The target was a STAS-like domain-containing protein from Clostridioides difficile, and the binder was a nanobody of 126 residues. The site on the target combined a helical surface with the neighbouring strands, mixing hydrophobic and charged side chains.

The target sequence was: MWKIFRNKTIRKKIRTDIINSIKKGEKVIFDFNGVSIISNSFADECFGKILEEMELQTLVNNTEFKDTNDNIRIIIKSVLRKY

The starting nanobody was: QVQLQESGGGLVQAGGSLRLSCAASGSDFSLSAMGWYRQAPGKEREFVAGIRWGGRTKYADSVKGRFTISRDNAKNTVYLQMNSLKPEDTAVYYCAVILLVLNIDLLSSPSEYDYWGQGTQVTVSS

This is the structural model for those sequences.
């Protein structure tokens, strides 16, 4: 089952929900439709700090970042490599 | 430095088969995607096939059912098995890699690829 987190609901407080979904074996989609810009701090709170709870391979293999632009992907990759 | 070494190109008659290989070295490829692109004379470079570390694949419509991409993660090598070749498949075939891929749809986005091989010529004669 795919669980979809859209831009309007992607906030640092949903990190626990994302972690729990992945632990239950669910696949997670982060939908960036209509999103032009994110901050490093937003990406770290939402995605980076997940890596305090799981390995990068586990996160990447159970998620998809859809409809991202190039700058958003650069920021997300930078935040994930930090850990 | 990442190095990509393509092999397996050549001349083949229509209806024949070739297997391309691309060996990658110089980085950690455990979260990577590898892909094949091709460019025929006078045409733009086009996506052929891609595969991410976990085995998920994407194909251009023009090669579905004829080409199969696979990878050997222990050797960091990607393969393109090309069957039922047509003269229209004549092109230089390029291997490319994305070191960390965030979405399977990005396999067909050439700007996402971090490194490119030198290319290998495939010529399909009638």
């Amino acid at each position: 089952m795919w669980k979809i987190f859209r831009n309007k609901t992607i906030r640092k407080k949903i990190r626990t929900d994302i972690i729990n979904s992945i632990k239950k074996g669910e696949k997670v989609i982060f939908d960036f439709n209509g999103v032009s810009i994110i901050s490093n701090s937003f990406a770290d709170e939402c995605f980076g700090k997940i890596l305090e709870e799981m390995e990068l391979q586990t996160l990447v293999n159970n998620t998809e970042f859809k409809d991202t632009n190039d700058n958003i992907r650069i920021i997300i990759k930078s935040v994930l490599r930090k850990y | 430095q990442v190095q990509l070494q393509e092999s397996g190109g050549g001349l083949v008659q229509a209806g024949g088969s070739l297997r391309l290989s691309c060996a990658a070295s110089g980085s950690d490829f455990s979260l990577s995607a590898m892909g094949w692109y091709r460019q025929a004379p006078g045409k733009e470079r086009e996506f052929v096939a891609g595969i991410r570390w976990g085995g998920r694949t994407k194909y251009a419509d023009s090669v579905k059912g004829r080409f199969t991409i696979s990878r050997d993660n222990a050797k960091n090598t990607v393969y393109l098995q090309m069957n039922s070749l047509k003269p229209e498949d004549t092109a230089v075939y390029y291997c490319a890699v994305i070191l960390l891929v965030l979405n399977i749809d990005l396999l067909s986005s050439p700007s996402e690829y971090d490194y490119w091989g030198q290319g290998t010529q495939v010529t399909v004669s009638s």

All structures and changes in binding were computational predictions, and none was confirmed by measurement. Numbering ran sequentially along each chain, without an antibody scheme. Every replacement was in the binder, and each mutant was compared with the parent sequence, meaning the best design up to that point.

We begin in CDR3, with leucine 102 to glutamine. The leucine lay against the target's Phe65, Arg73, Ile76 and Lys77, and its backbone hydrogen bonded with that of Phe65. This mutant was flagged as probably far looser than the parent sequence. It had no reliable pose, but a polar amide plausibly made a poor substitute for leucine among these greasy surfaces.

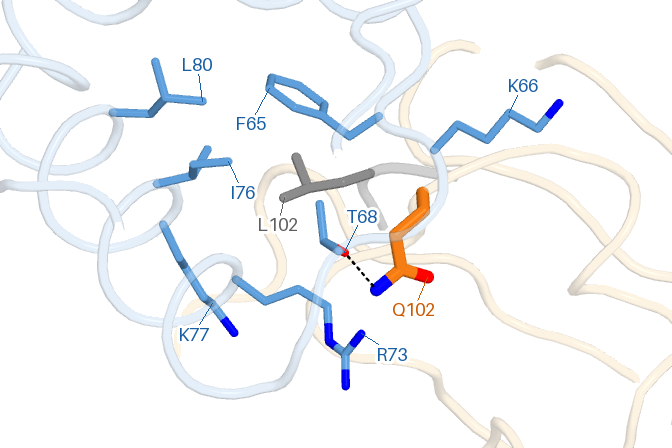
Leucine 102 to glutamine near target Phe65, Arg73, Ile76 and Lys77, with the old side chain gray, the new one orange and target residues blue. These views use one predicted model apiece and draw its polar contacts as dashes; a bond that most other predictions lack is treated as absent in the text.

Aspartate 105 to glycine changed a residue that formed a salt bridge with the target's Lys66. With this replacement, binding was expected to decrease. The model could not place the mutant with confidence; losing the charge pair or loosening the loop could each have contributed.

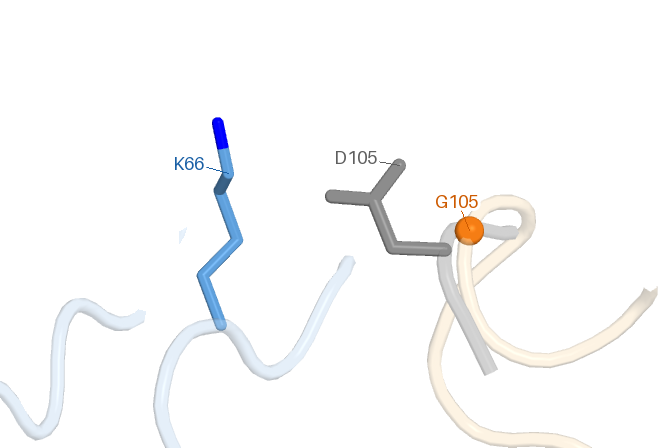
Aspartate 105 to glycine, with target Lys66.

Next came isoleucine 104 to arginine, where the backbone hydrogen bonded to the target's Glu64. When this was introduced, predicted binding held about steady, and the parent sequence was kept. The arginine packed on Glu64, formed a salt bridge with it and bonded to the target's Thr63 backbone. However, binder Arg56 lost its own bridge to Glu64, and binder Arg52 and Trp53 each lost a contact, so gains and losses apparently cancelled.

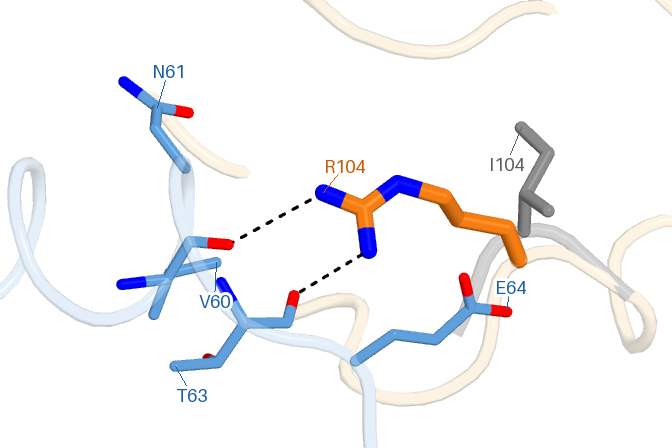
Isoleucine 104 to arginine, with target Val60, Asn61, Thr63 and Glu64.

One mutant combined isoleucine 98 to phenylalanine, leucine 100 to phenylalanine and asparagine 103 to serine. Ile98 had grazed the target's Lys77, Leu100 had packed and hydrogen bonded there, and Asn103 had done both at the target's Phe65. The predicted interaction suffered badly. No dependable structure emerged, and the blame could not be divided.

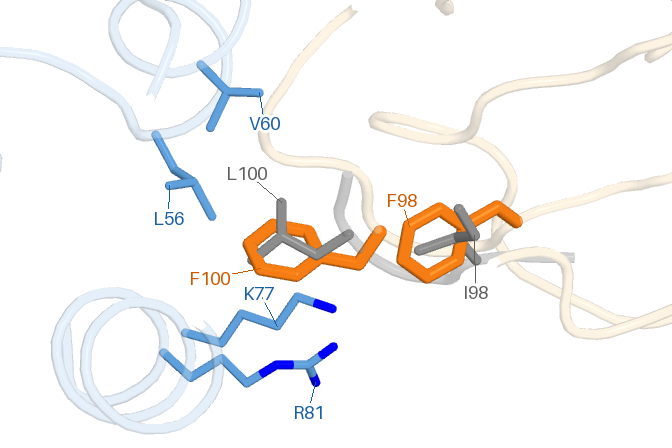
Leucine 100 and isoleucine 98, each to phenylalanine, with target Leu56, Val60, Lys77 and Arg81.

Leucine 106 to isoleucine altered a side chain resting on the target's Arg73. The prediction was that this would make the binder less potent. The pose was uncertain, but since the two residues are isomers, shape may have mattered more than greasiness.

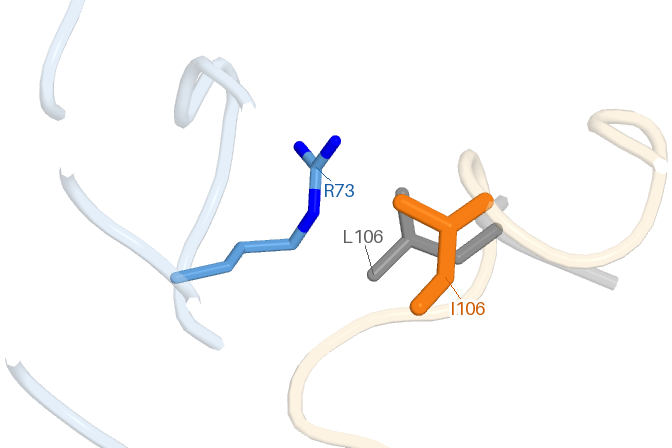
Leucine 106 to isoleucine, with target Arg73.

Isoleucine 104 to valine, leucine 106 to serine and glutamate 112 to proline came together. Ile104 had bonded to the target's Glu64, while the other two lay on its Arg73, Glu112 forming a salt bridge there despite sitting near the target's like-charged Asp70. Versus the parent sequence, this mutant was computed to bind far worse. It gave no trustworthy pose, though removing both partners of Arg73 was a possible cause.

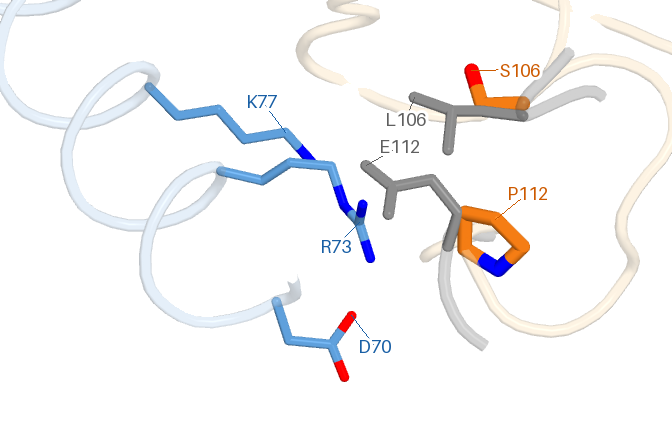
Glutamate 112 to proline and leucine 106 to serine, with target Asp70, Arg73 and Lys77.

Then came arginine 52 to serine, leucine 106 to arginine and proline 110 to glutamate. Arg52, in CDR2, had bonded to the target's Val60 backbone and paired with its Glu64; Leu106 had touched its Arg73, and Pro110 had no lasting contact. The prediction marked this mutant as probably much looser. Its placement was unresolved, although serine had neither the reach nor the charge of Arg52.

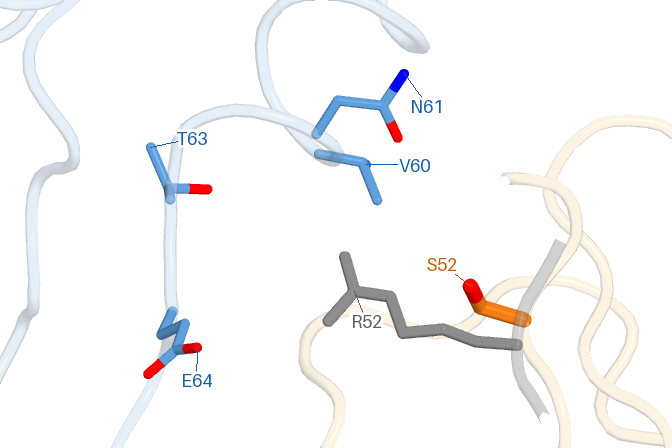
Arginine 52 to serine, with target Val60, Asn61, Thr63 and Glu64.

Leucine 102 to glycine returned to the side chain nestled among the target's Phe65, Arg73, Ile76 and Lys77. Binding was expected to fall sharply, and there was no convincing pose. Taken with the glutamine result, this suggested that the position needed hydrophobic bulk.

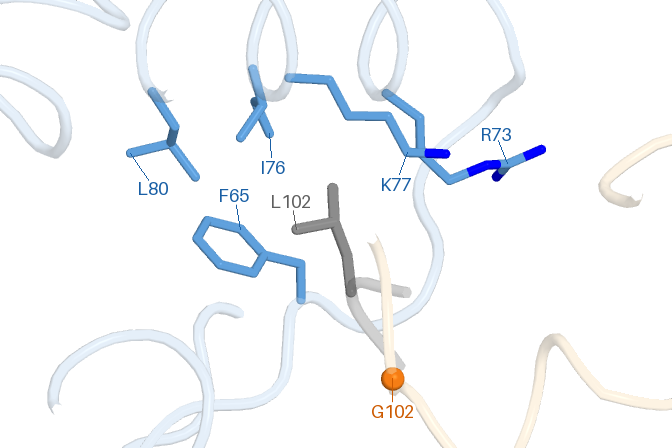
Leucine 102 to glycine, laid onto the parent's pose, with target Phe65, Arg73, Ile76, Lys77 and Leu80.

Another mutant joined arginine 52 to serine, isoleucine 104 to valine and leucine 106 to arginine. The original residues had engaged the target's Val60, Glu64 and Arg73. When these replacements were introduced, modelled binding declined steeply. With no settled structure, their separate effects stayed unknown.

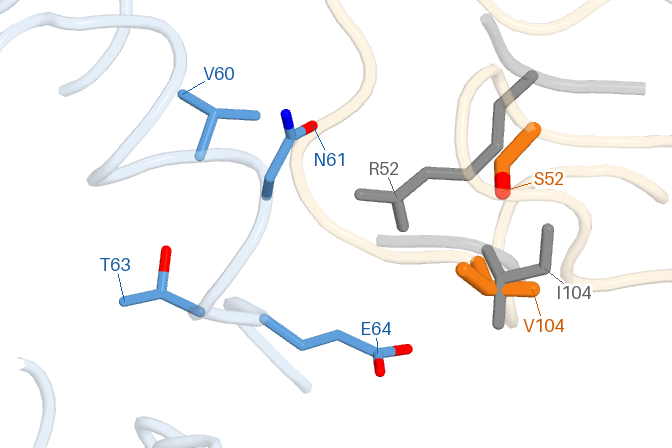
Arginine 52 to serine and isoleucine 104 to valine, with target Val60, Asn61, Thr63 and Glu64.

Leucine 106 to arginine was then tried alone, at the contact with the target's Arg73. The predicted interaction suffered, though less than in the triple mutants containing it, implying that their other replacements added harm. The pose was again unclear. Charge repulsion was possible, but neutral isoleucine had also lost ground, so leucine's particular fit was the likelier common explanation.

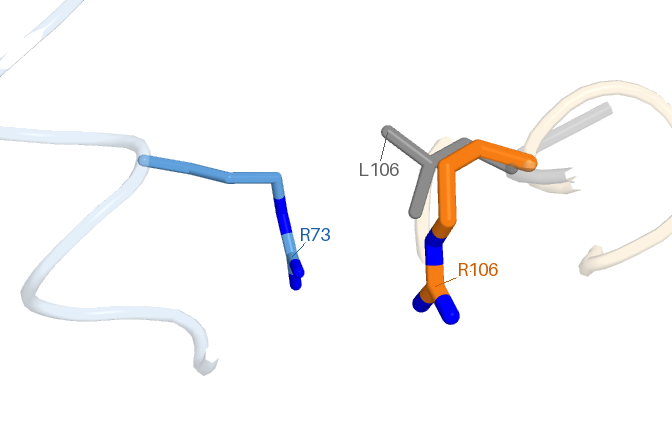
Leucine 106 to arginine, with target Arg73.

Tryptophan 53 to valine, arginine 56 to phenylalanine and leucine 100 to phenylalanine changed residues that had met the target's Gln57, Glu64 and Lys77, respectively. Together they were predicted to make the binder more potent, and this mutant became the parent sequence. Val53 only brushed the target's Val60 and Asn61, while Phe56 gave up the salt bridge and lay on the target's Trp2 and Lys27. Phe100 kept the backbone bond and packing at Lys77 and reached the target's Arg81. Binder Arg52 also gained a bond to the target's Thr63 backbone. The broader ring at position 100 may have helped, but no replacement was isolated.

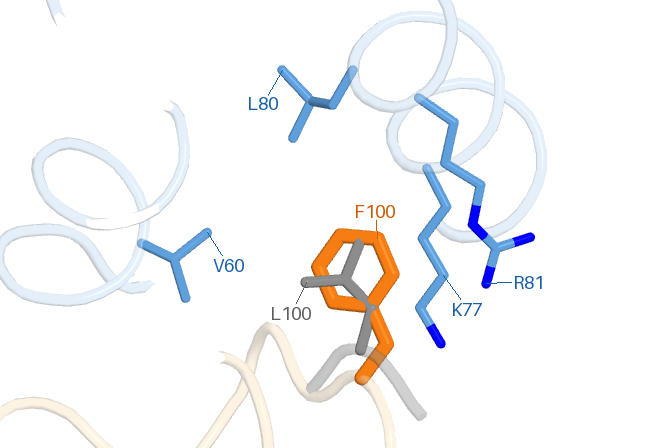
Leucine 100 to phenylalanine, with target Val60, Lys77, Leu80 and Arg81.

On this background came phenylalanine 56 to serine, isoleucine 104 to phenylalanine and leucine 106 to serine. The old residues had touched the target's Trp2 and Lys27, its Glu64, and its Arg73, in that order. Against the parent sequence, the mutant was computed to bind worse. The binder shifted, Phe104 settled on the target's Phe65, Arg73 and Ile76, and neither serine held a contact. Binder Arg52 lost its backbone bonds and salt bridge, which the new contacts apparently did not repay.

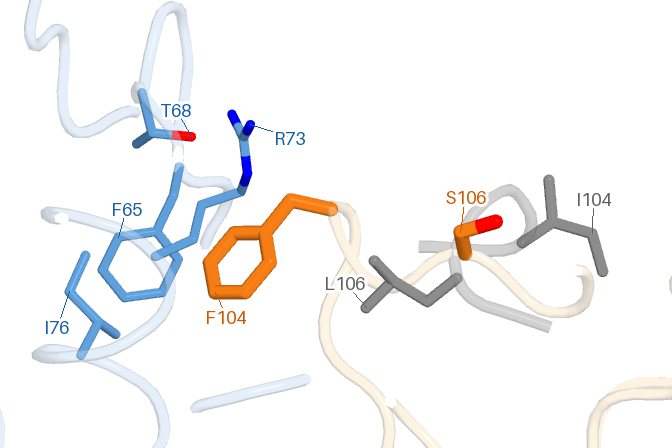
Isoleucine 104 to phenylalanine and leucine 106 to serine, with the parent laid onto the mutant's pose near target Phe65, Arg73 and Ile76.

Phenylalanine 56 to tryptophan was combined with asparagine 103 to tyrosine and isoleucine 104 to arginine. Phe56 had rested on the target's Trp2 and Lys27, Asn103 on its Glu64 and Phe65, and Ile104 on its Glu64. This mutant was flagged as probably far looser. All three side chains grew, so crowding was conceivable, but no firm pose was available to show it.

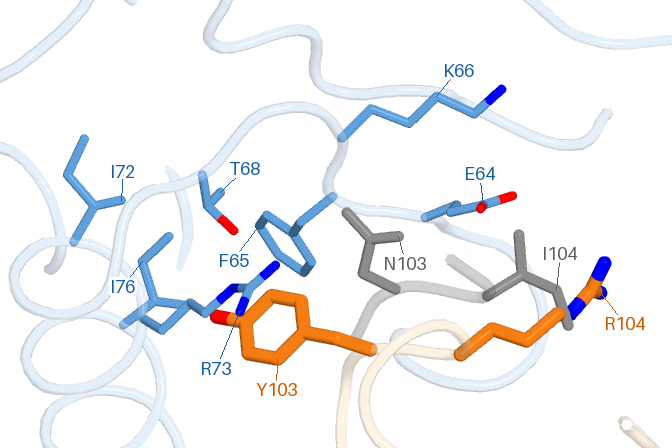
Asparagine 103 to tyrosine and isoleucine 104 to arginine, with target Glu64, Phe65, Lys66 and Arg73.

Asparagine 103 to tyrosine by itself replaced a small amide that bonded to the target's Phe65 backbone and packed beside its Glu64. Binding was expected to drop greatly, so this replacement could have accounted for the preceding result. The complex was not reliably modelled, but a large ring probably could not reproduce that close polar fit.

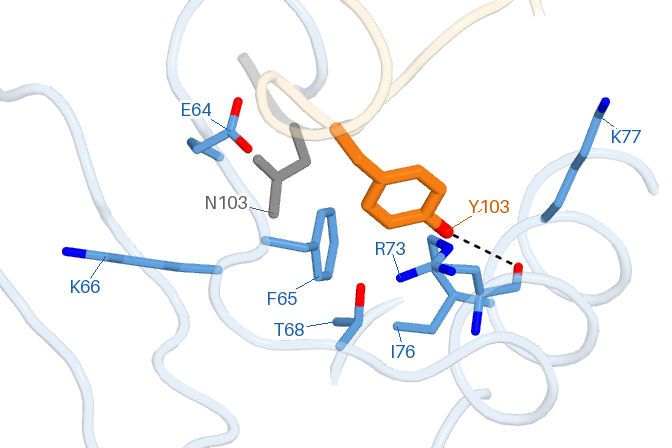
Asparagine 103 to tyrosine, with target Glu64, Phe65, Lys66 and Arg73.

Phenylalanine 56 to arginine put the original residue back in place of the ring lying on the target's Trp2 and Lys27. When it was introduced, predicted binding improved, giving a new parent sequence. The arginine still packed on Trp2 and regained the salt bridge with the target's Glu64, probably supplying both surface and charge. The earlier gain therefore seemed to have come from Val53, Phe100 or both.

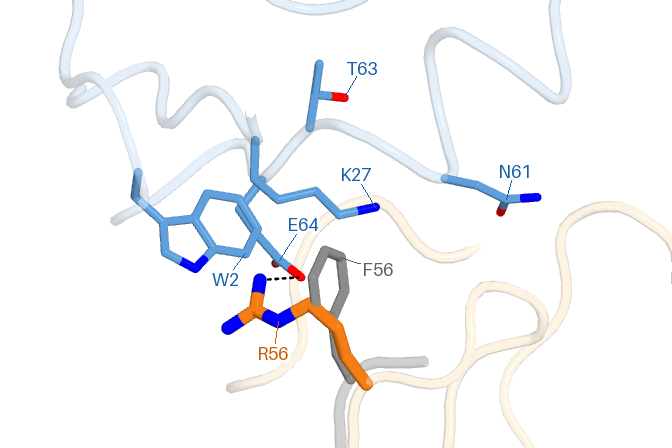
Phenylalanine 56 to arginine, with target Trp2, Lys27 and Glu64.

Phenylalanine 100 to serine changed the ring that now covered the target's Val60, Lys77 and Arg81. The modelled interaction suffered severely. Serine scarcely reached Lys77, the binder moved, and although some contacts formed elsewhere, binder Arg52 lost its bonds to the target's backbone. The ring had evidently helped hold the wider interface in position.

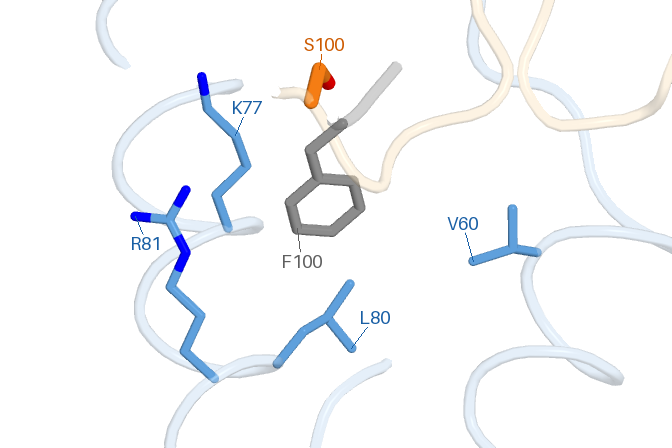
Phenylalanine 100 to serine, with target Val60, Lys77, Leu80 and Arg81.

Glycine 54 to serine altered a CDR2 residue that only skimmed the target's Asn61. It was predicted to render the binder far more potent, and it was carried forward. The serine packed on Asn61, and binder Ser30 switched its backbone hydrogen bond from the target's Gln57 to Asn61. A small side chain may have filled a gap and steadied the loop, though these modest changes did not fully explain so large a gain.

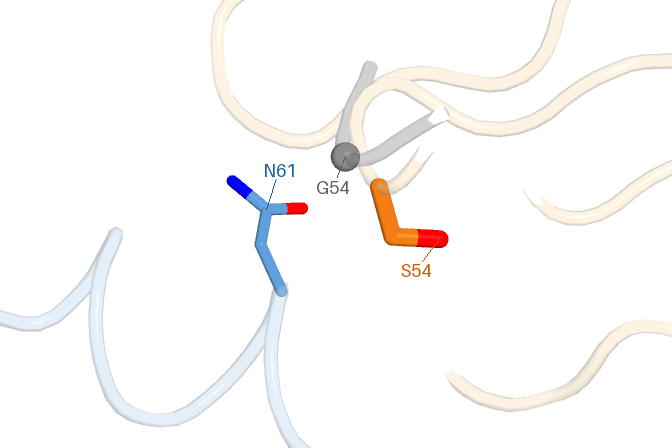
Glycine 54 to serine, with target Asn61.

Arginine 56 to proline, phenylalanine 100 to tyrosine and isoleucine 104 to valine were tried together. Arg56 and Ile104 had both engaged the target's Glu64, and Phe100 had spanned its Val60, Lys77, Leu80 and Arg81. Versus the parent sequence, this mutant was computed to bind much worse. No clear pose resulted; the lost charge, a constrained backbone or a hydroxyl in a greasy patch might each have played a part.

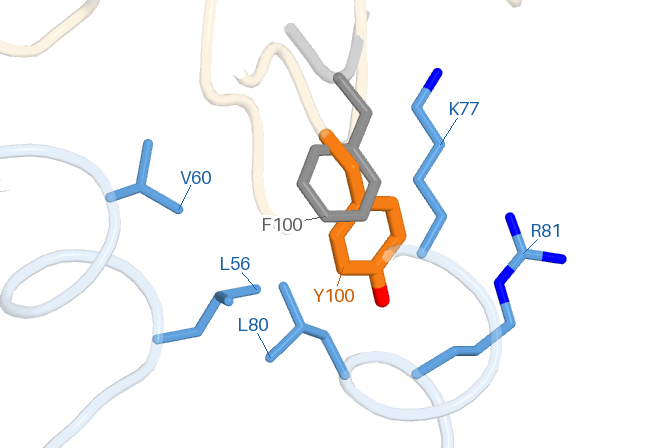
Phenylalanine 100 to tyrosine, with target Leu56, Val60, Lys77, Leu80 and Arg81.

Leucine 31 to lysine came with valine 53 to glutamine and valine 101 to tryptophan. Leu31, in CDR1, had packed on the target's Leu56, Gln57 and Val60, Val53 had lain on its Asn61, and Val101 had grazed its Val60. The prediction marked this mutant as probably far looser. Its pose was undetermined, so a charge against a hydrophobic patch remained just one possible cause.

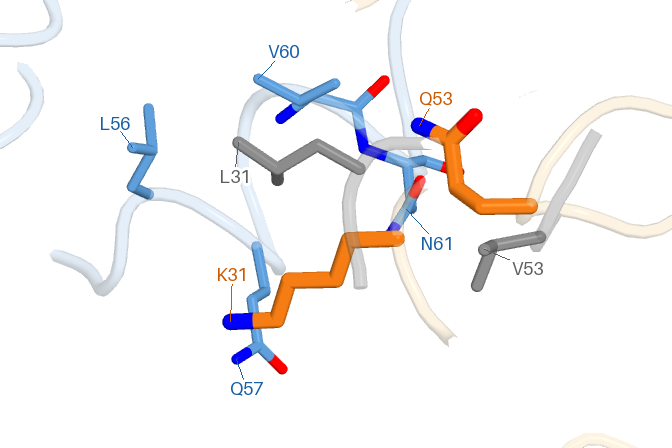
Leucine 31 to lysine and valine 53 to glutamine, laid onto the parent's pose, with target Leu56, Gln57, Val60 and Asn61.

The best design overall carried tryptophan 53 to valine, glycine 54 to serine and leucine 100 to phenylalanine. It had a confidently modelled interface and was predicted to bind far better than the starting nanobody.

Its sequence was: QVQLQESGGGLVQAGGSLRLSCAASGSDFSLSAMGWYRQAPGKEREFVAGIRVSGRTKYADSVKGRFTISRDNAKNTVYLQMNSLKPEDTAVYYCAVILFVLNIDLLSSPSEYDYWGQGTQVTVSS

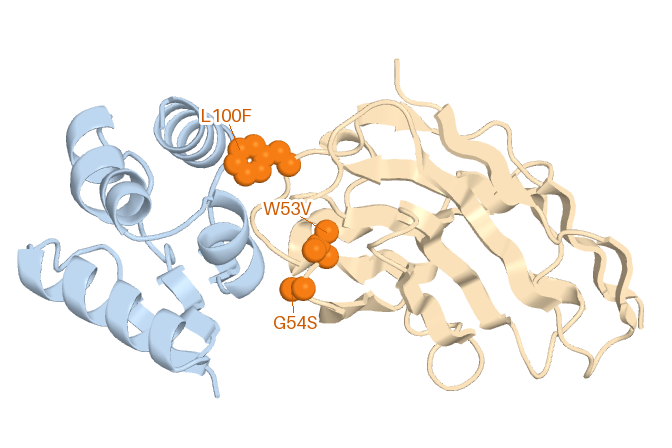
The whole final complex, with the target pale blue, the binder pale orange and the side chains that differ from the start as orange spheres.

So what did this target want? The predictions favored hydrophobic anchors on the binder: leucine at 102 against the target's Phe65 and Ile76, phenylalanine at 100 across its Val60, Lys77, Leu80 and Arg81, and leucine at 106 on its Arg73. They favored a small amide at binder position 103, serine at 54 beside the target's Asn61, and arginine at 56 paired with its Glu64. Binder Leu31, Arg52, Val53 and Glu112 also held contacts in the best design, although they were never tested singly, and Asp105 seemed worth keeping even though its salt bridge did not persist.

The predictions argued against small or polar replacements at the anchors, any tested departure from Leu106 and a bulky ring at 103. They showed no benefit from a further arginine at Glu64, and they disfavored mutants that pulled binder Arg52 away from the target's strand.